# Refining a helical minibinder against a putative thioesterase

The target was a putative thioesterase superfamily protein from Megalodesulfovibrio gigas, and the binder was a 91-residue miniprotein.

Target sequence: MVMSHQMLPEDANPYGSVHGGVILKHIDTTGGVAAMRHARTNVVTASIDRVDFLKPVRVGDLAIFTARLEYAGRTSMDVSVSVIGEDLITGRTQHCAQAMLTYVALDRDGHPIPVPPLLLETDEERQRSEAAAARRKRSAEDKKATRQRG

Starting binder sequence: DKELIEALIQLDFLESLLEFFENRKRFFERMLRAVEKALKNSPGGSGDKLKDFKNRIKLLKRIIKKIDNKIEAAEFMIEEQKKYIEELENQ

The site combined a target helix (G20, G21, L24, D28), strands (V44 to F53) and loops (Y15, P56, H111, P112). Binder helix 1 covered most of this surface, while helix 2 reached target D49, H111 and P112. All structures and binding effects described here were computed, and none was measured.

## Trial 1: F13->M/F20->V

The F13->M/F20->V variant was predicted to bind far less tightly than the starting design, which remained the current lead. On helix 1, F13 had rested against target F53, and F20 against target L24, D28 and I48. The variant could not be placed reliably on the target. Removing two aromatic rings probably cost hydrophobic packing, though their separate contributions were unresolved.

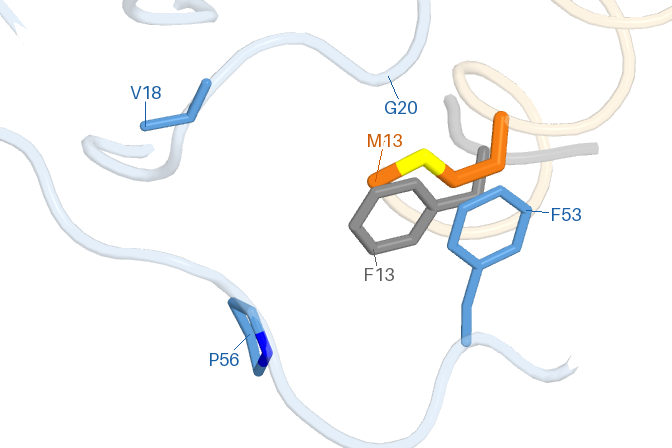
F13->M near target V18, G20, F53 and P56, with the old side chain in gray, the new one in orange and target residues in blue. In every panel, a dashed line is a polar contact in that particular model; the text follows the consensus of the predictions, so the two can differ.

## Trial 2: R56->I/K70->Y

After R56->I/K70->Y, predicted affinity was far lower. On helix 2, R56 had packed against and hydrogen-bonded to target H111, while K70 had bonded to the backbone of target D49. The substitutions removed two flexible, positively charged donors, but the modelled binding mode was too uncertain to show which mattered.

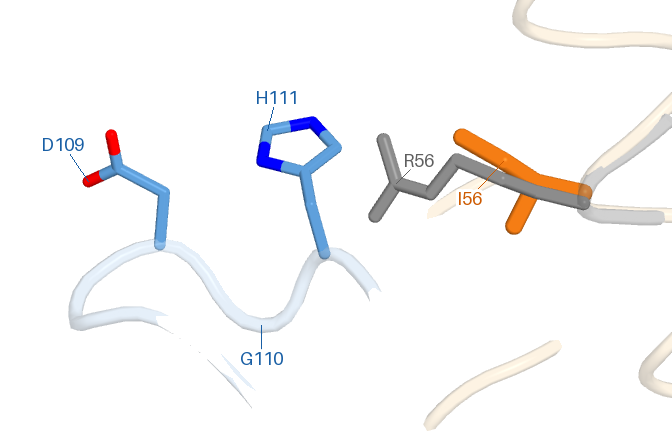
R56->I, superimposed on the earlier design's pose, beside target D109, G110 and H111.

## Trial 3: R24->Q

With R24->Q, the binder's modelled hold loosened greatly. R24 on helix 1 had hydrogen-bonded to the backbone of target T45, whereas glutamine only grazed target T45 and I48. Binder I9 also lost contact with target P56. The shorter, neutral side chain seemed a poor replacement for arginine at this strand.

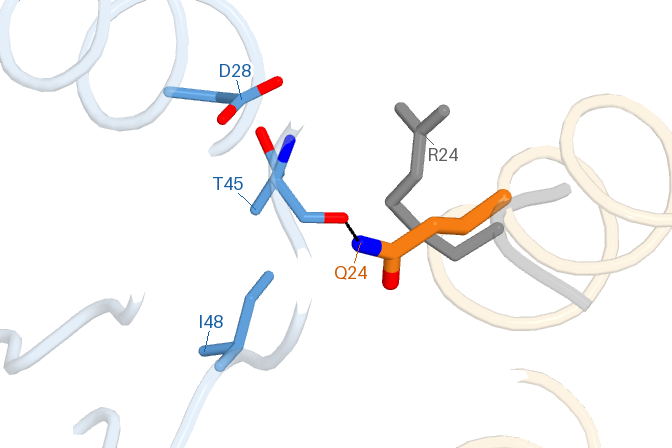
R24->Q with target D28, T45 and I48.

## Trial 4: E86->A

Variant E86->A roughly matched the current lead in computed affinity and was not kept. Neither glutamate nor alanine at this helix 2 position made a lasting target contact, consistent with the neutral result.

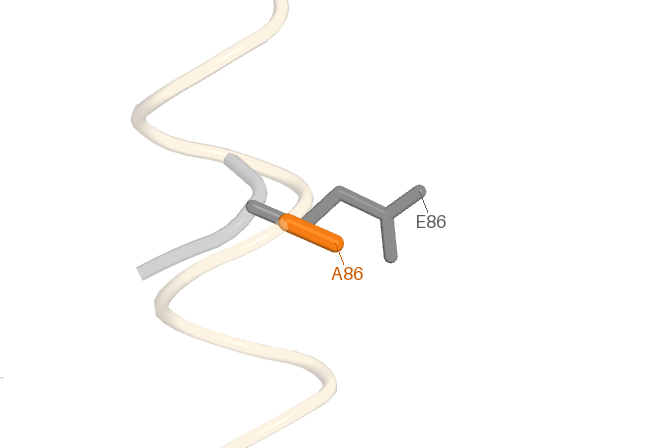
E86->A, with no target residue close enough to draw.

## Trial 5: E6->F

The E6->F variant was predicted to bind far more tightly and became the current lead. E6, early in helix 1, had lacked a stable partner, but phenylalanine packed against target F53, K55 and P56. An aromatic ring, a lysine's hydrocarbon stem and a proline all offer nonpolar surface, so the gain probably came from covering that patch.

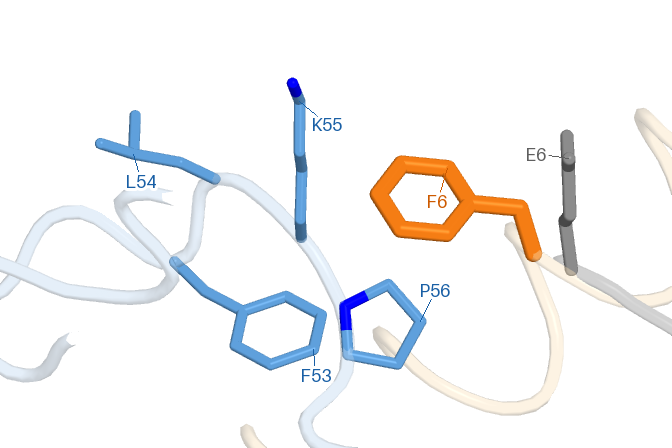
E6->F with target F53, L54, K55 and P56.

## Trial 6: F28->L/E72->M

After F28->L/E72->M, computed affinity was far lower. F28 on helix 1 had covered target V44, T45 and A46, while leucine merely brushed V44. Position 72 on helix 2 had no persistent contact in either form. Binder R24 and R56 lost hydrogen bonds and F27 lost its packing, although binder D52 and R56 gained packing on target H111 and D109, respectively. The missing ring was a plausible cause, but this pair did not isolate it.

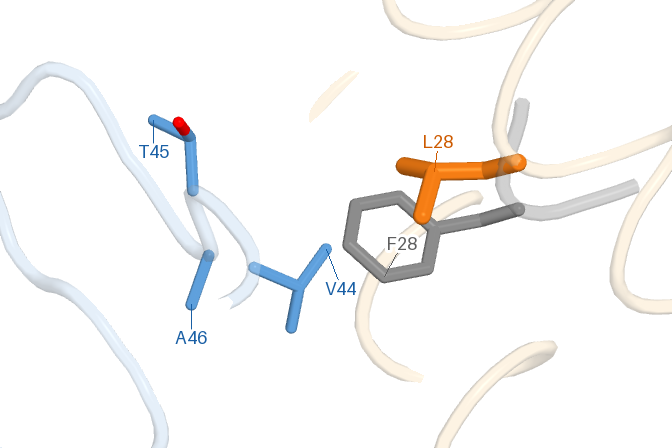
F28->L with target V44, T45 and A46.

## Trial 7: F13->L

With F13->L, the predicted hold loosened sharply. In the current lead, F13 touched target L24, V51 and F53, of which leucine reached only F53. Binder F6 and Q10 also lost contact with target F53, and binder R24 lost its backbone bond. Hydrophobicity alone was apparently insufficient, as this patch seemed to need the ring's size and shape.

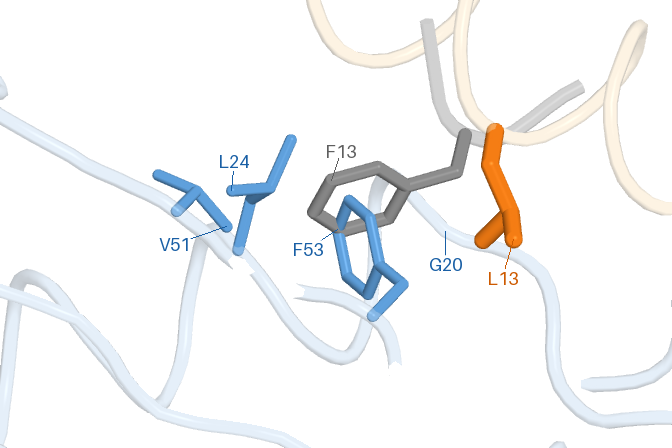
F13->L among target G20, L24, V51 and F53.

## Trial 8: S16->A/F21->W

Variant S16->A/F21->W fell far below the current lead in modelled affinity. On helix 1, S16 had hydrogen-bonded to target H19 and the backbone of target G21. Alanine, lacking a hydroxyl, kept only the packing against target G20. Tryptophan at position 21 contacted target I48, as phenylalanine had. Lost hydrogen bonds, added bulk or both could have been responsible.

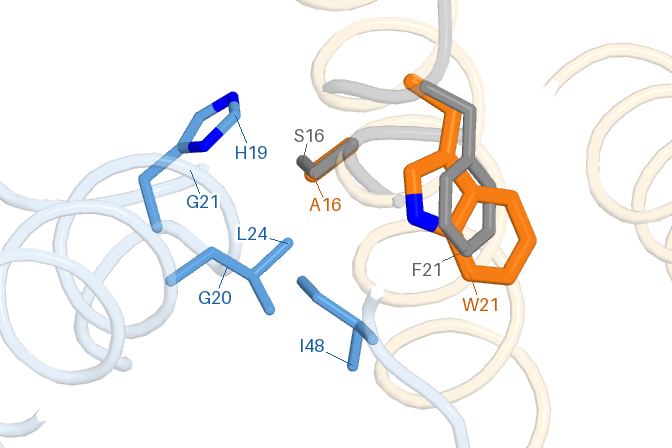
S16->A/F21->W with target H19, G20, G21, L24 and I48.

## Trial 9: Q10->K/D12->E

The Q10->K/D12->E variant was predicted to bind more tightly, and both helix 1 substitutions joined F6 in the current lead. K10 lay against target F53, as glutamine had. E12 kept aspartate's bond to the backbone of target G20, while adding packing against target N13 and H19 and a hydrogen bond to the latter. Binder R56 lost its bond to target H111. Glutamate's extra reach plausibly helped, although neither substitution was tested alone.

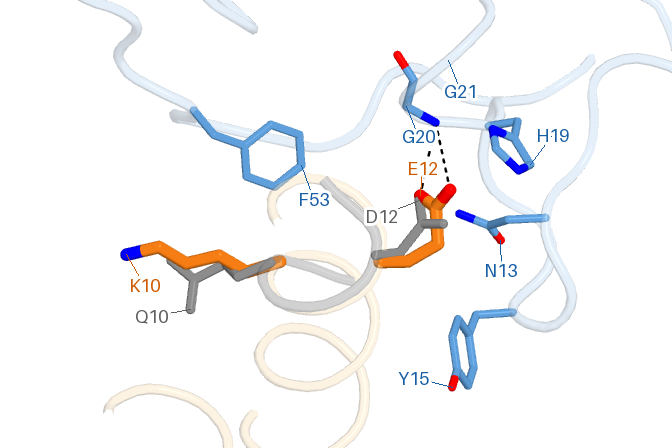
Q10->K/D12->E with target N13, Y15, H19, G20, G21 and F53.

## Trial 10: A34->N

After A34->N, expected affinity was lower. Neither residue steadily touched the target, so contacts did not explain the result. Asparagine favors helices less than alanine does and may have unsettled helix 1.

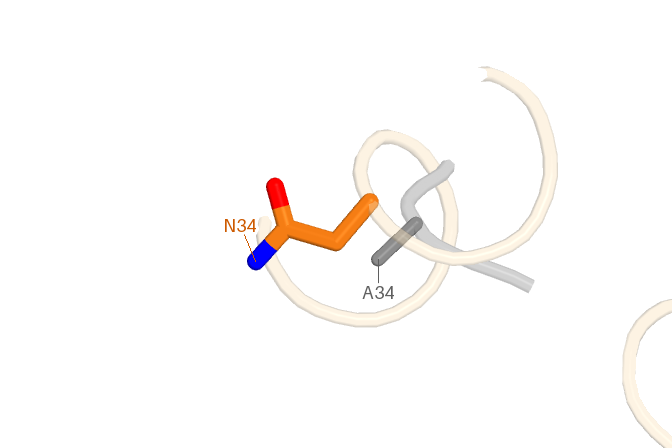
A34->N, with no target residue near enough to show.

## Trial 11: R56->W/L60->F

With R56->W/L60->F, the modelled hold was essentially unchanged, and the pair was not kept. R56 had bonded to the backbone of target D109 and leaned on target H111. Tryptophan packed against target H111 and P112, and the previously unengaged position 60 also reached that proline. Binder M31 gained contact with target G110, while binder E12 lost target N13 and binder D52 lost its bond to target H111. The new helix 2 packing may simply have offset the losses.

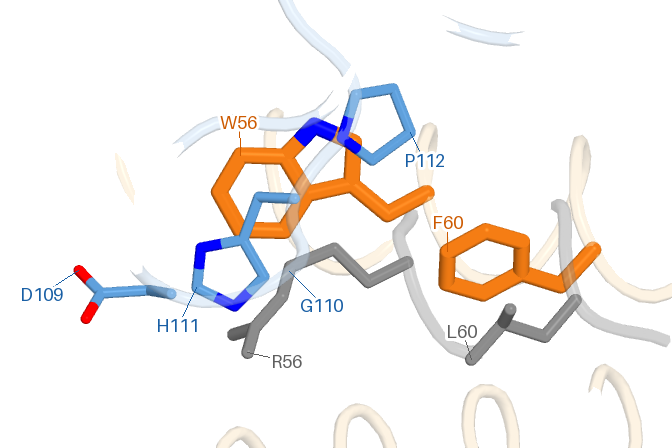
R56->W/L60->F beside target D109, G110, H111 and P112.

## Trial 12: L8->Y/F21->W

Variant L8->Y/F21->W had much lower predicted affinity than the current lead. Both enlarged helix 1 side chains kept their partners, target Y15 and I48, respectively. Binder I63 lost contact with target A46, while binder R56 regained its bond to target H111. These shifts did not readily explain so large a drop. Tryptophan at position 21 had now appeared in two unfavorable pairs, making its bulk a suspect without proving it the cause.

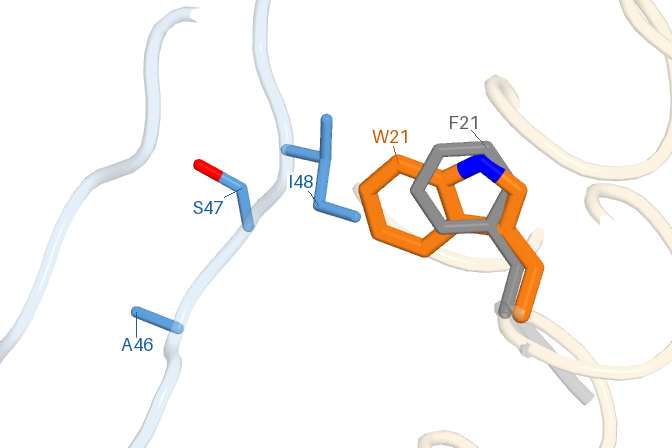
F21->W with target A46, S47 and I48.

## Trial 13: L60->F

The L60->F variant was predicted to bind about as tightly as the current lead and was set aside. Leucine had made no lasting contact from helix 2, whereas phenylalanine reached target G110. Touching a loop glycine probably buried too little surface to matter.

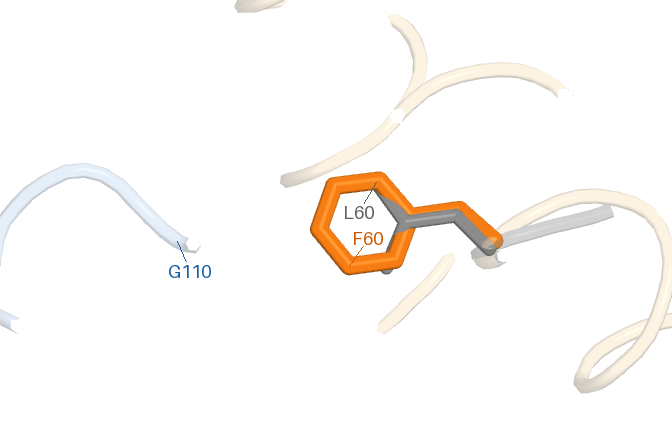
L60->F beside target G110.

## Trial 14: I9->M/S16->T

After I9->M/S16->T, computed affinity was much lower. Methionine kept isoleucine's contacts with target F53 and P56 but traded target Y15 for S17. Threonine touched target G21 without serine's backbone hydrogen bond or its packing on target G20. Among other shifts, binder L8, E12 and R24 each lost an interaction. Both replacements of binder S16 had thus lost the same backbone bond, suggesting that a small hydroxyl side chain fitted best, though neither was tested alone.

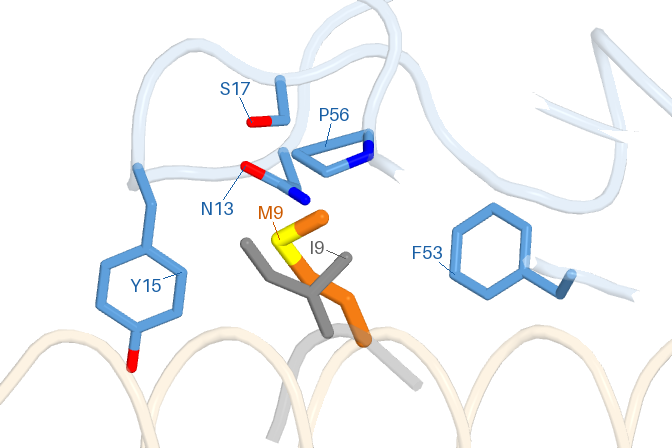
I9->M with target N13, Y15, S17, F53 and P56.

## Trial 15: M31->L

With M31->L, the predicted hold stayed about the same, and the current lead was retained. This helix 1 position switched from target L106 to G110. Binder R56 also reached that glycine, and binder K66 gained packing on target S47 and a salt bridge with target D49. The extra contacts brought no net benefit, perhaps because salt bridges often barely repay the cost of displacing water.

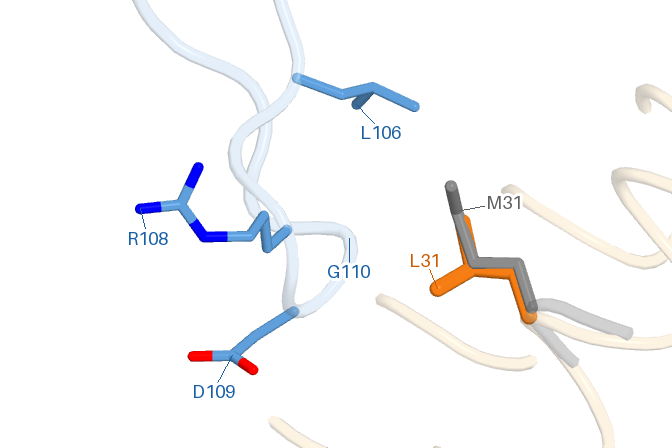
M31->L near target L106, R108, D109 and G110.

## Trial 16: R24->Q

Variant R24->Q, now made on the updated lead, decreased in modelled affinity. This time glutamine hydrogen-bonded to the backbones of target T45 and A46, where arginine had bonded only to T45. However, binder F28 and I63 lost target A46, and binder L59 lost target P112. Across both backgrounds, arginine's length or charge appeared to support packing elsewhere in the interface.

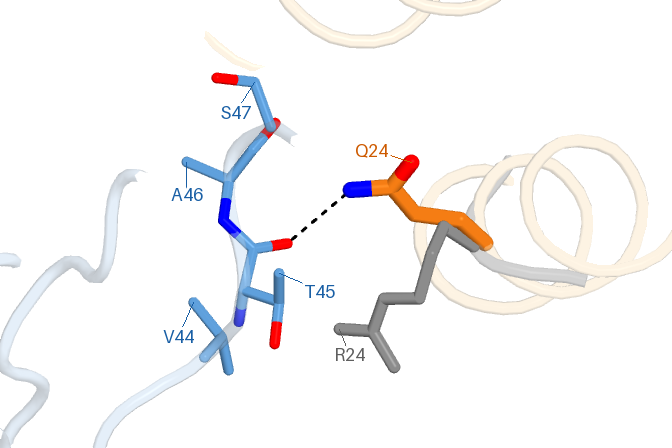
R24->Q with target V44, T45, A46 and S47.

## Trial 17: F28->L

The F28->L variant was predicted to bind less tightly than the current lead. Packing across target V44, T45 and A46 again shrank to a glancing contact with V44, which binder F27 also stopped touching. Tested alone, the substitution supported the inference that a broad ring covered this strand better than a branched aliphatic group.

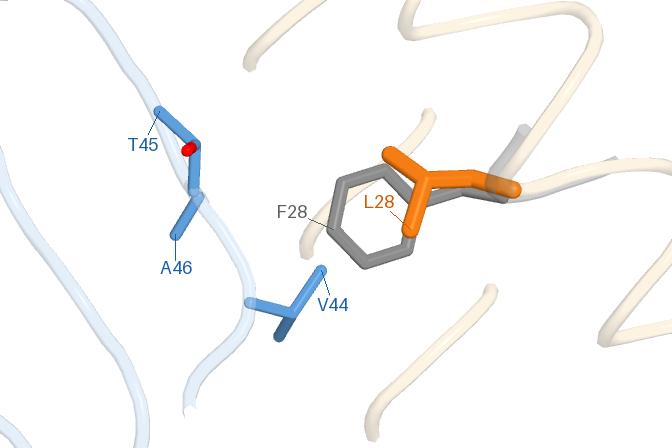
F28->L beside target V44, T45 and A46.

## Trial 18: L59->H/K70->Y

After L59->H/K70->Y, expected affinity was far lower. On helix 2, histidine kept leucine's contact with target P112. Tyrosine touched target S47 and hydrogen-bonded to target D49, but lacked lysine's backbone bond and packing there. Binder I63 also lost target A46. Removing a positive charge near an aspartate could have hurt both here and in trial 2, although the accompanying substitutions may have contributed.

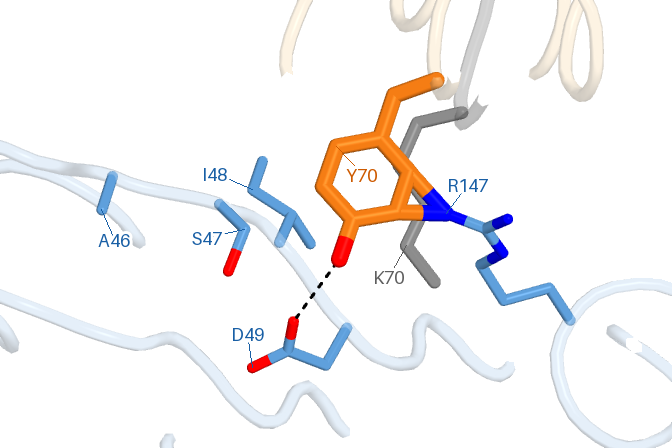
K70->Y with target A46, S47, I48, D49 and R147.

## What this target wants from a binder

The best design came from trial 9. It carried E6->F/Q10->K/D12->E and was predicted to bind far more tightly than the starting design, with a confidently modelled interface.

Final binder sequence: DKELIFALIKLEFLESLLEFFENRKRFFERMLRAVEKALKNSPGGSGDKLKDFKNRIKLLKRIIKKIDNKIEAAEFMIEEQKKYIEELENQ

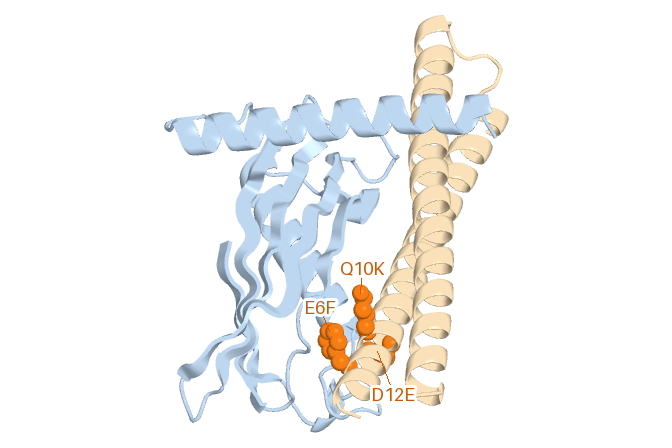
The final complex, with the target in pale blue, the binder in pale orange and side chains changed from the start as orange spheres.

The predictions favored an interface carried mainly by helix 1. Single substitutions gave the clearest support for binder F6 against target F53 and P56, binder F13 against target L24, V51 and F53, and binder F28 across target V44 to A46. They also favored binder R24 at the backbone of target T45, and alanine over asparagine at binder position 34.

Paired substitutions gave more tentative guidance. They favored binder E12 near target H19 and G20, together with binder K10. They also supported keeping the binder's small polar S16, its hydrophobic L8, I9, F20, F21 and L59, and its positive K70 beside target D49.

The predictions argued against shrinking the interface phenylalanines, replacing binder R24 with glutamine and, less certainly, enlarging binder F21 or giving up the backbone bonds of binder S16 and K70. Extra packing against the target loop from G110 to P112 brought no computed gain, whereas the largest gain came from placing a ring on the nonpolar patch around target F53 and P56.